# Designing a helical minibinder for a UPF0237 protein

An exposed β-sheet poses a problem of mixed chemistry: a binder must cover its nonpolar side chains while accommodating the charged and polar groups among them. Here the sheet belongs to the UPF0237 protein ATZ99_01970 from Bacillota, and the binder has 63 residues arranged as two helices. All structures and effects on binding are computational predictions, not measurements.

Target sequence: MEILVTLDTVKNYGENKIIKLPPGTLVTKEASIYAAAHGLKIYIGDEPLEAPTPFNGTLAQKAVISVIGEDRIGIIAGISEVLASNNINILDITQTSIEGLFTMIMVVDISKSVVSFEELKKLLAERGNFLSVRVDAQREEVFRYMHRI

Starting binder: QSRREKILLLIRVLITKAYRILKRIFFEDDDLSEEEEEYYLAFIISFLIRFAENVLDYAEENQ

The two are predicted to dock like this:
Amino acid sequence: MEILVTLDTVKNYGENKIIKLPPGTLVTKEASIYAAAHGLKIYIGDEPLEAPTPFNGTLAQKAVISVIGEDRIGIIAGISEVLASNNINILDITQTSIEGLFTMIMVVDISKSVVSFEELKKLLAERGNFLSVRVDAQREEVFRYMHRI
Amino acid sequence: QSRREKILLLIRVLITKAYRILKRIFFEDDDLSEEEEEYYLAFIISFLIRFAENVLDYAEENQ
Repeated sequence: MEILVTLDTVKNYGENKIIKLPPGTLVTKEASIYAAAHGLKIYIGDEPLEAPTPFNGTLAQKAVISVIGEDRIGIIAGISEVLASNNINILDITQTSIEGLFTMIMVVDISKSVVSFEELKKLLAERGNFLSVRVDAQREEVFRYMHRI
Repeated sequence: QSRREKILLLIRVLITKAYRILKRIFFEDDDLSEEEEEYYLAFIISFLIRFAENVLDYAEENQ
């Protein structure tokens, strides 16, 4: 028995919940976007909805890093060192310093990271503490699931 | 103008700048499907909300 989860279907699941669905369930892209935005964790059978398998030559998995704190020397270098040490390319940086407030946003390619995203967040937070800045990171959610159509 | 009002105006500026950069980067691929565009928009909005909250929290904690 195959089940199709559409945007209309997933809206009825609520927010911040674990949703277990039968093996062979198909999830539309629209539904997966909604689920990611609303904290729904979806399982197909006993398997969690998987992160995408990297595809050669076209798509890197990206993450966005924010840095907030008092403007001081060495913030960019200190954060960049964590990234470089873990095989993470920086795709773009923008920074703003207004009235003593420093903010920076980095978009990075984590597809070849030598650490998990959870470990990366921990390493960045630790470096942020050393630099007296708040560091946060959010990765794009990409999924693949096993199904029959 | 209260300090809170100044912080909120600053957050609006930072959010606008952040949105421009993130939209440019995540939408630079002109092969995106409508569903992929919807996903990246939702991702960007989620990030901007969190970023704004972090800026507000930082500014209030460092009064």

Every change is made in the binder, and each variant is compared with the incumbent, the best design so far.

## Variant 1

Glu38Ala with Phe43Tyr, both in helix 2, is predicted to impair binding. Position 38 has no steady target contact before or after. Tyr43 keeps phenylalanine's packing against target Val64, Gln138, Arg139 and Glu140 and adds a hydrogen bond to the Gln138 backbone, so these contacts do not explain the loss.

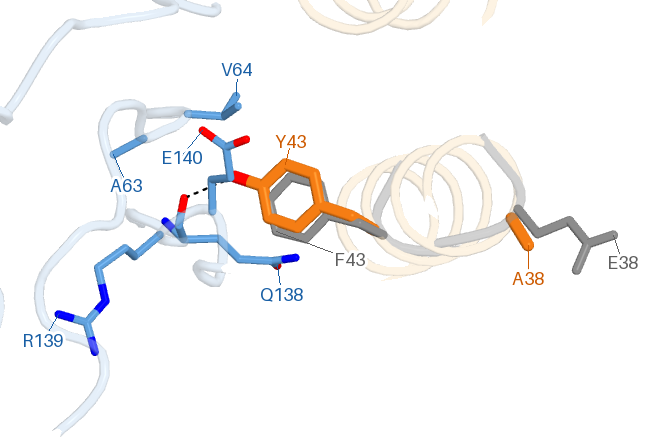
Phe43Tyr and Glu38Ala, shown with target Val64 and Gln138 to Glu140, with old side chains gray, new ones orange and target residues blue. Here and below, any dashes link polar atoms that lie close in one sampled model; the discussion ignores those that don't recur across predictions.

## Variant 2

With Ser33Lys and Arg50Leu, the design is predicted to bind more weakly. Loop position 33 stays clear of the target. Arg50 forms a salt bridge with target Asp136, whereas leucine only grazes target Gln138. Losing that charge pair is the likely cost.

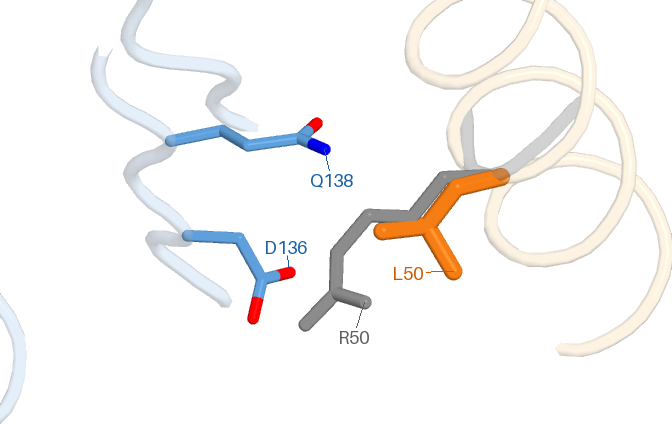
Arg50Leu with target Asp136 and Gln138.

## Variant 3

Phe43His and Asn54Leu are predicted to destabilize the complex severely. The binder shifts, and His43 leaves the site beside target Val64 for target Phe143. Position 54 touches the target only lightly in either form, suggesting that the smaller, more polar ring at 43 is the main problem.

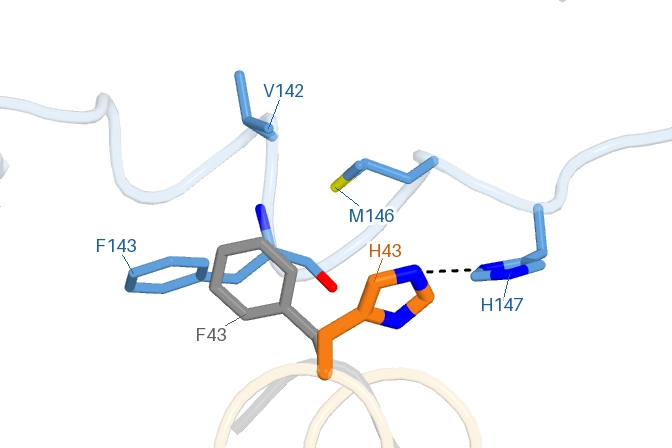
Phe43His with target Val142, Phe143, Met146 and His147.

## Variant 4

The combination Phe26Tyr, Glu38Ala, Tyr40Gln and Ala42Gly is less likely to bind, by the model. Tyr26, in helix 1, keeps target Lys62 and Val64 but loses Val107. Gln40 trades a hydrogen bond with target Glu140 for packing on target Leu59. Positions 38 and 42 make little or no contact, although glycine may loosen helix 2. No single cause can be separated.

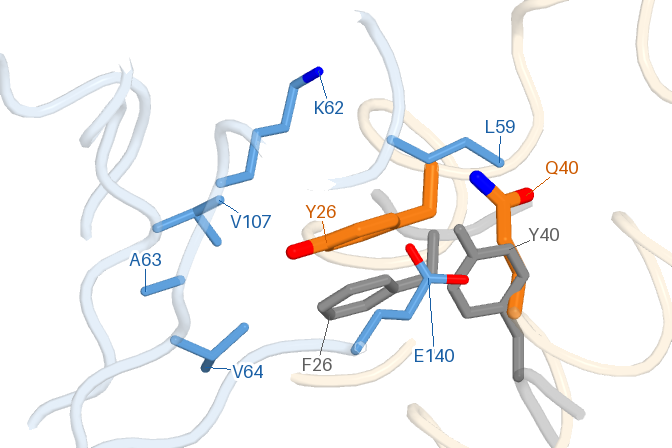
Phe26Tyr and Tyr40Gln with target Leu59, Lys62, Val64, Val107 and Glu140.

## Variant 5

Glu36Asp with Phe43Lys is predicted to diminish binding sharply. Position 36 loses only a glancing contact with target Lys29. Lys43, like histidine, moves to target Phe143 as the binder shifts. A flexible, charged chain probably cannot replace a broad nonpolar ring against target Val64.

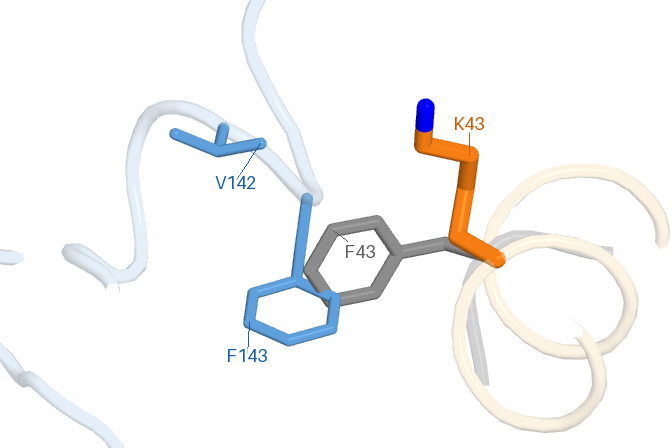
Phe43Lys with target Val142 and Phe143.

## Variant 6

Phe26Tyr, Phe43Tyr, Phe47Met and Glu61Val together leave predicted binding about the same. Both tyrosines lose target Val64, Met47 retains only that residue, and Val61 gives up the salt bridge to target Arg134. The binder shifts, however, and helix 1 gains packing on target Thr96, Ile98 and Thr103, which may compensate.

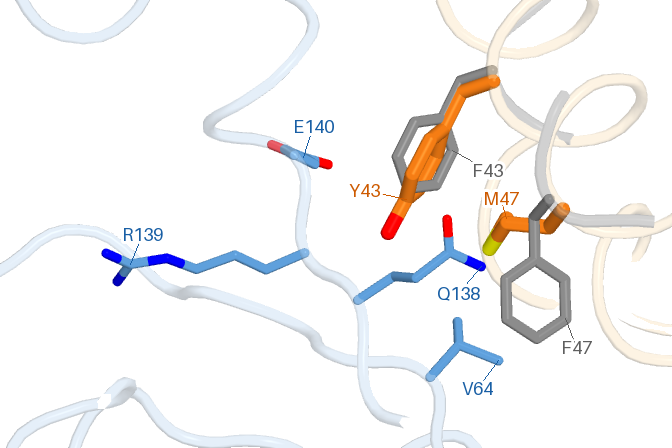
Phe43Tyr and Phe47Met with target Val64, Gln138, Arg139 and Glu140.

## Variant 7

Ile25Met and Val55Leu are predicted to improve binding. Met25, in helix 1, keeps target Asp92 and Val107 and reaches Leu91 as well. Leu55, in helix 2, packs against target Ile68 as valine does. Elsewhere, binder Ile21 gains target Ile105 and Val107, and binder Arg3 pairs with target Glu70. Longer side chains without β-branching may fit the sheet better while favoring helix formation. Both changes enter the new incumbent.

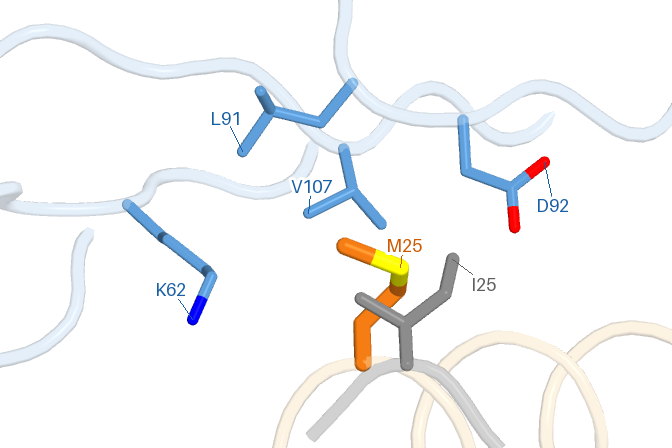
Ile25Met with target Lys62, Leu91, Asp92 and Val107.

## Variant 8

Glu28Gly with Tyr40Lys has little predicted effect on binding. Loop position 28 makes no steady contact. Lys40 replaces tyrosine's hydrogen bond and packing at target Glu140 with a salt bridge, apparently an even exchange. Neither change is kept.

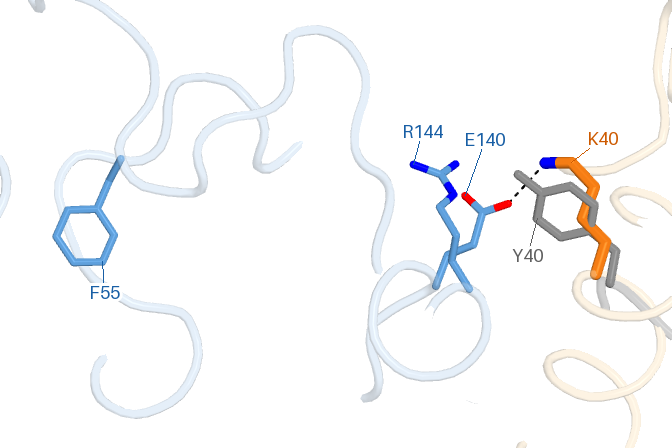
Tyr40Lys with target Phe55, Glu140 and Arg144.

## Variant 9

Phe26Lys and Leu55Ile are predicted to impair binding greatly. Phe26 packs against target Lys62, Val64, Val107 and Glu140, but lysine holds none of them. Since Ile55 still meets target Ile68, the uncovered nonpolar patch at 26 is the likelier cause.

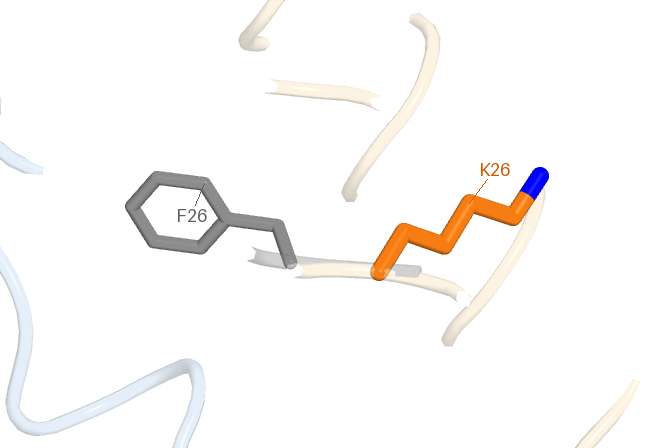
Phe26Lys, with no target residue near enough to draw.

## Variant 10

With Leu10Phe and Leu32Lys, the predicted stability of the complex is essentially unchanged. Either side chain at 10, in helix 1, packs on target Ile98, and the ring finds no additional partner. Loop position 32 remains out of contact. The incumbent stands.

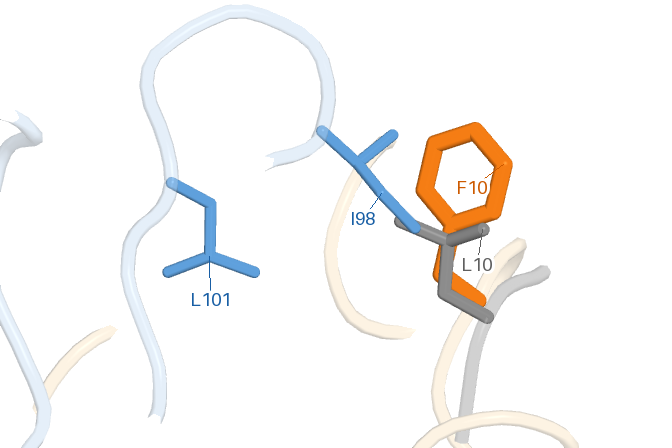
Leu10Phe with target Ile98 and Leu101.

## Variant 11

Glu28Gly paired with Tyr39Ser is predicted to diminish binding. Tyr39, in helix 2, lies against target Glu140, Glu141 and Phe143 and hydrogen-bonds to the Glu141 backbone. Serine offers only a hydrogen bond to Glu140. Because variant 8 tolerates Gly28, the missing ring is the probable cause.

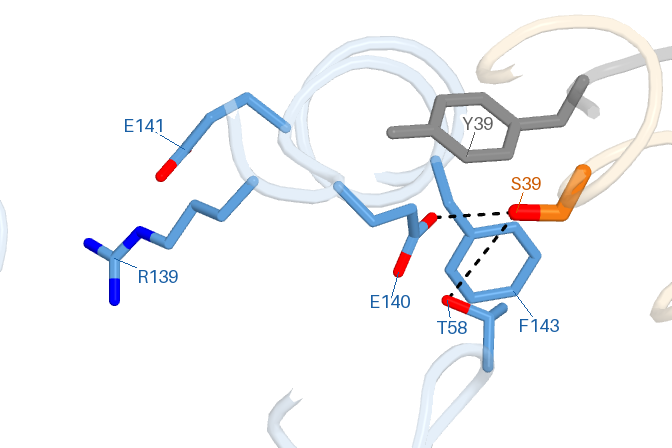
Tyr39Ser with target Thr58, Arg139, Glu140, Glu141 and Phe143.

## Variant 12

Leu9Arg, Ile21Leu, Tyr40Lys and Leu41Glu are predicted to boost binding. Arg9 gives a previously unengaged position in helix 1 a salt bridge to target Glu99, and Lys40 pairs with target Glu140. Leu21 keeps isoleucine's contacts with target Asp92, Ile93, Thr94, Ile105 and Val107, while position 41 stays off the interface. Matching the acidic rim plausibly helps, but no change is isolated, and variant 8 shows no gain with Lys40. All four are carried forward.

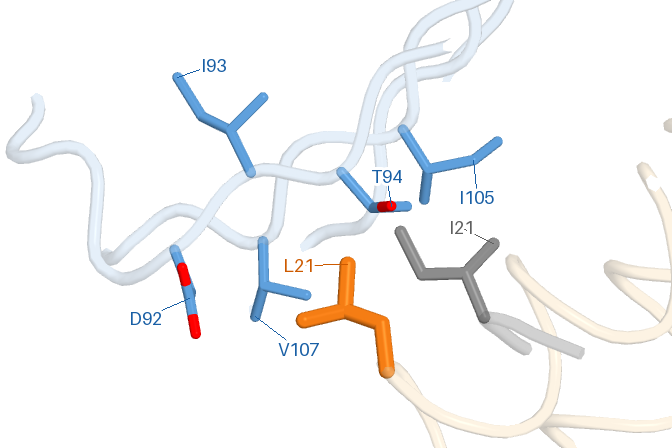
Ile21Leu with target Asp92, Ile93, Thr94, Ile105 and Val107.

## Variant 13

The design with Phe26His and Leu32Lys is predicted to bind more weakly. His26 loses all of phenylalanine's steady contacts, including target Val64 and Val107. Lys32 makes no contact and is tolerated in variant 10, which suggests that histidine is too small or too polar for this patch.

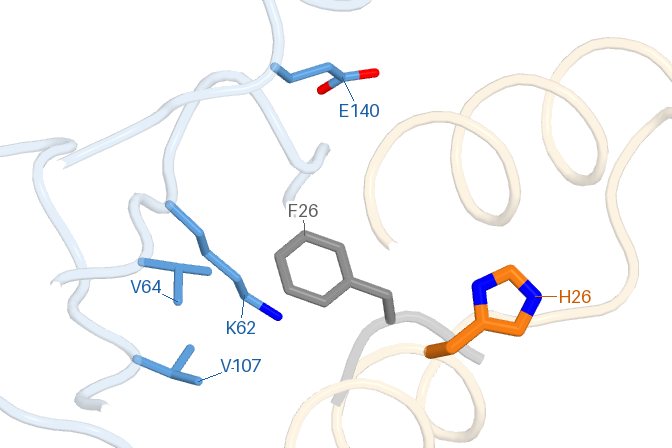
Phe26His with target Lys62, Val64, Val107 and Glu140.

## Variant 14

Lys6Tyr, Leu10Phe, Leu21Pro and Tyr39Gln are predicted to destabilize the complex. Tyr6 loses lysine's hydrogen bond to the backbone of target Glu99, while Phe10 keeps target Ile98. Pro21 surrenders most of leucine's packing and may distort helix 1. Gln39 merely brushes target Phe143, which tyrosine packs against. Several losses could contribute.

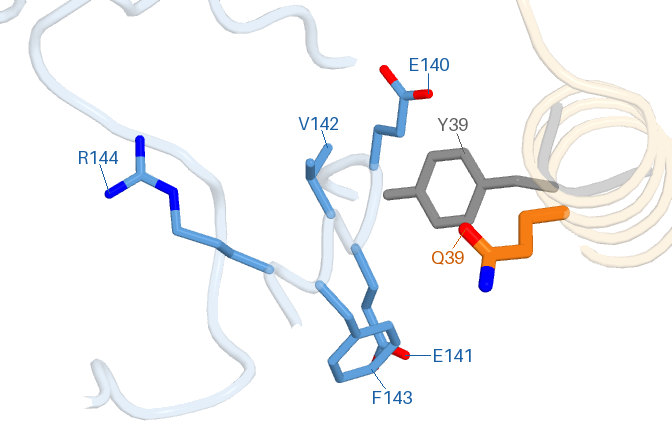
Tyr39Gln with target Glu140 to Arg144.

## Variant 15

Glu28Asp and Asp31Asn make no appreciable difference to predicted binding. Both are conservative changes in the loop, without steady target contacts before or after. Neither is retained.

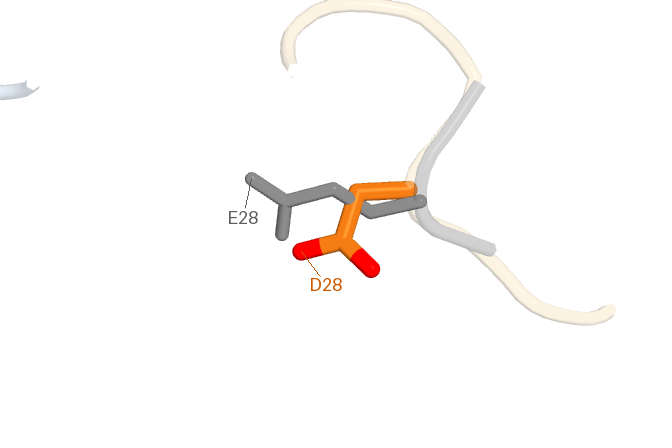
Glu28Asp, with no target residue close enough to show.

## Variant 16

With Ser46Gly, Phe47Tyr, Asn54Trp and Tyr58Arg, all in helix 2, the design is far less likely to bind, by the model. Gly46 loses a hydrogen bond to target Gln138. Tyr47 hydrogen-bonds to target Ser66 but loses Ile105. Trp54 replaces a hydrogen bond to target Asp136 with packing, and Arg58 loses tyrosine's hydrogen bonds to target Glu70. The binder shifts, perhaps because so much of the helix's contact face is altered at once.

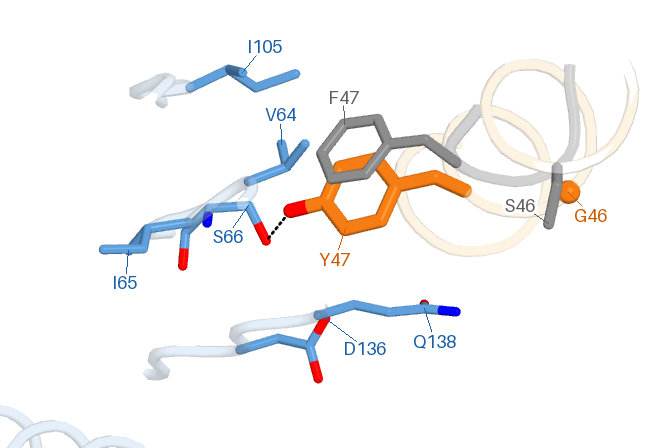
Phe47Tyr and Ser46Gly with target Val64, Ser66, Ile105, Asp136 and Gln138.

## The final design

Variant 12 is the best overall, combining Leu9Arg, Ile21Leu, Ile25Met, Tyr40Lys, Leu41Glu and Val55Leu. It is predicted to bind much more tightly than the starting design, and its interface is modelled with confidence.

Final binder: QSRREKILRLIRVLITKAYRLLKRMFFEDDDLSEEEEEYKEAFIISFLIRFAENLLDYAEENQ

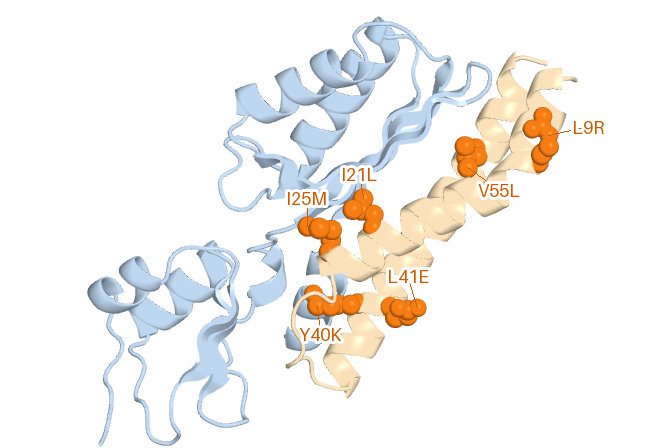
The final complex, with the target pale blue, the binder pale orange and side chains that differ from the start as orange spheres.

## What this target wants

The predictions favor a nonpolar center. Binder Phe26, Phe43 and Phe47 surround target Val64, while Leu21 and Met25 cover the area around target Val107. Binder Phe51, Leu55 and Tyr58 cover target Ile68, and Tyr39 lays a ring against target Phe143.

At the rim, the favored design matches acidic groups with basic ones: binder Arg3, Arg9, Arg24, Lys40 and Arg50 pair with target Glu70, Glu99, Asp92, Glu140 and Asp136, respectively. Loop positions 28, 31 and 32 appear permissive.

The predictions weigh most clearly against histidine or lysine at binder positions 26 and 43, where tyrosine also shows no advantage. They further suggest avoiding serine or glutamine at 39, leucine at 50 and proline at 21, although each is tested only alongside other changes.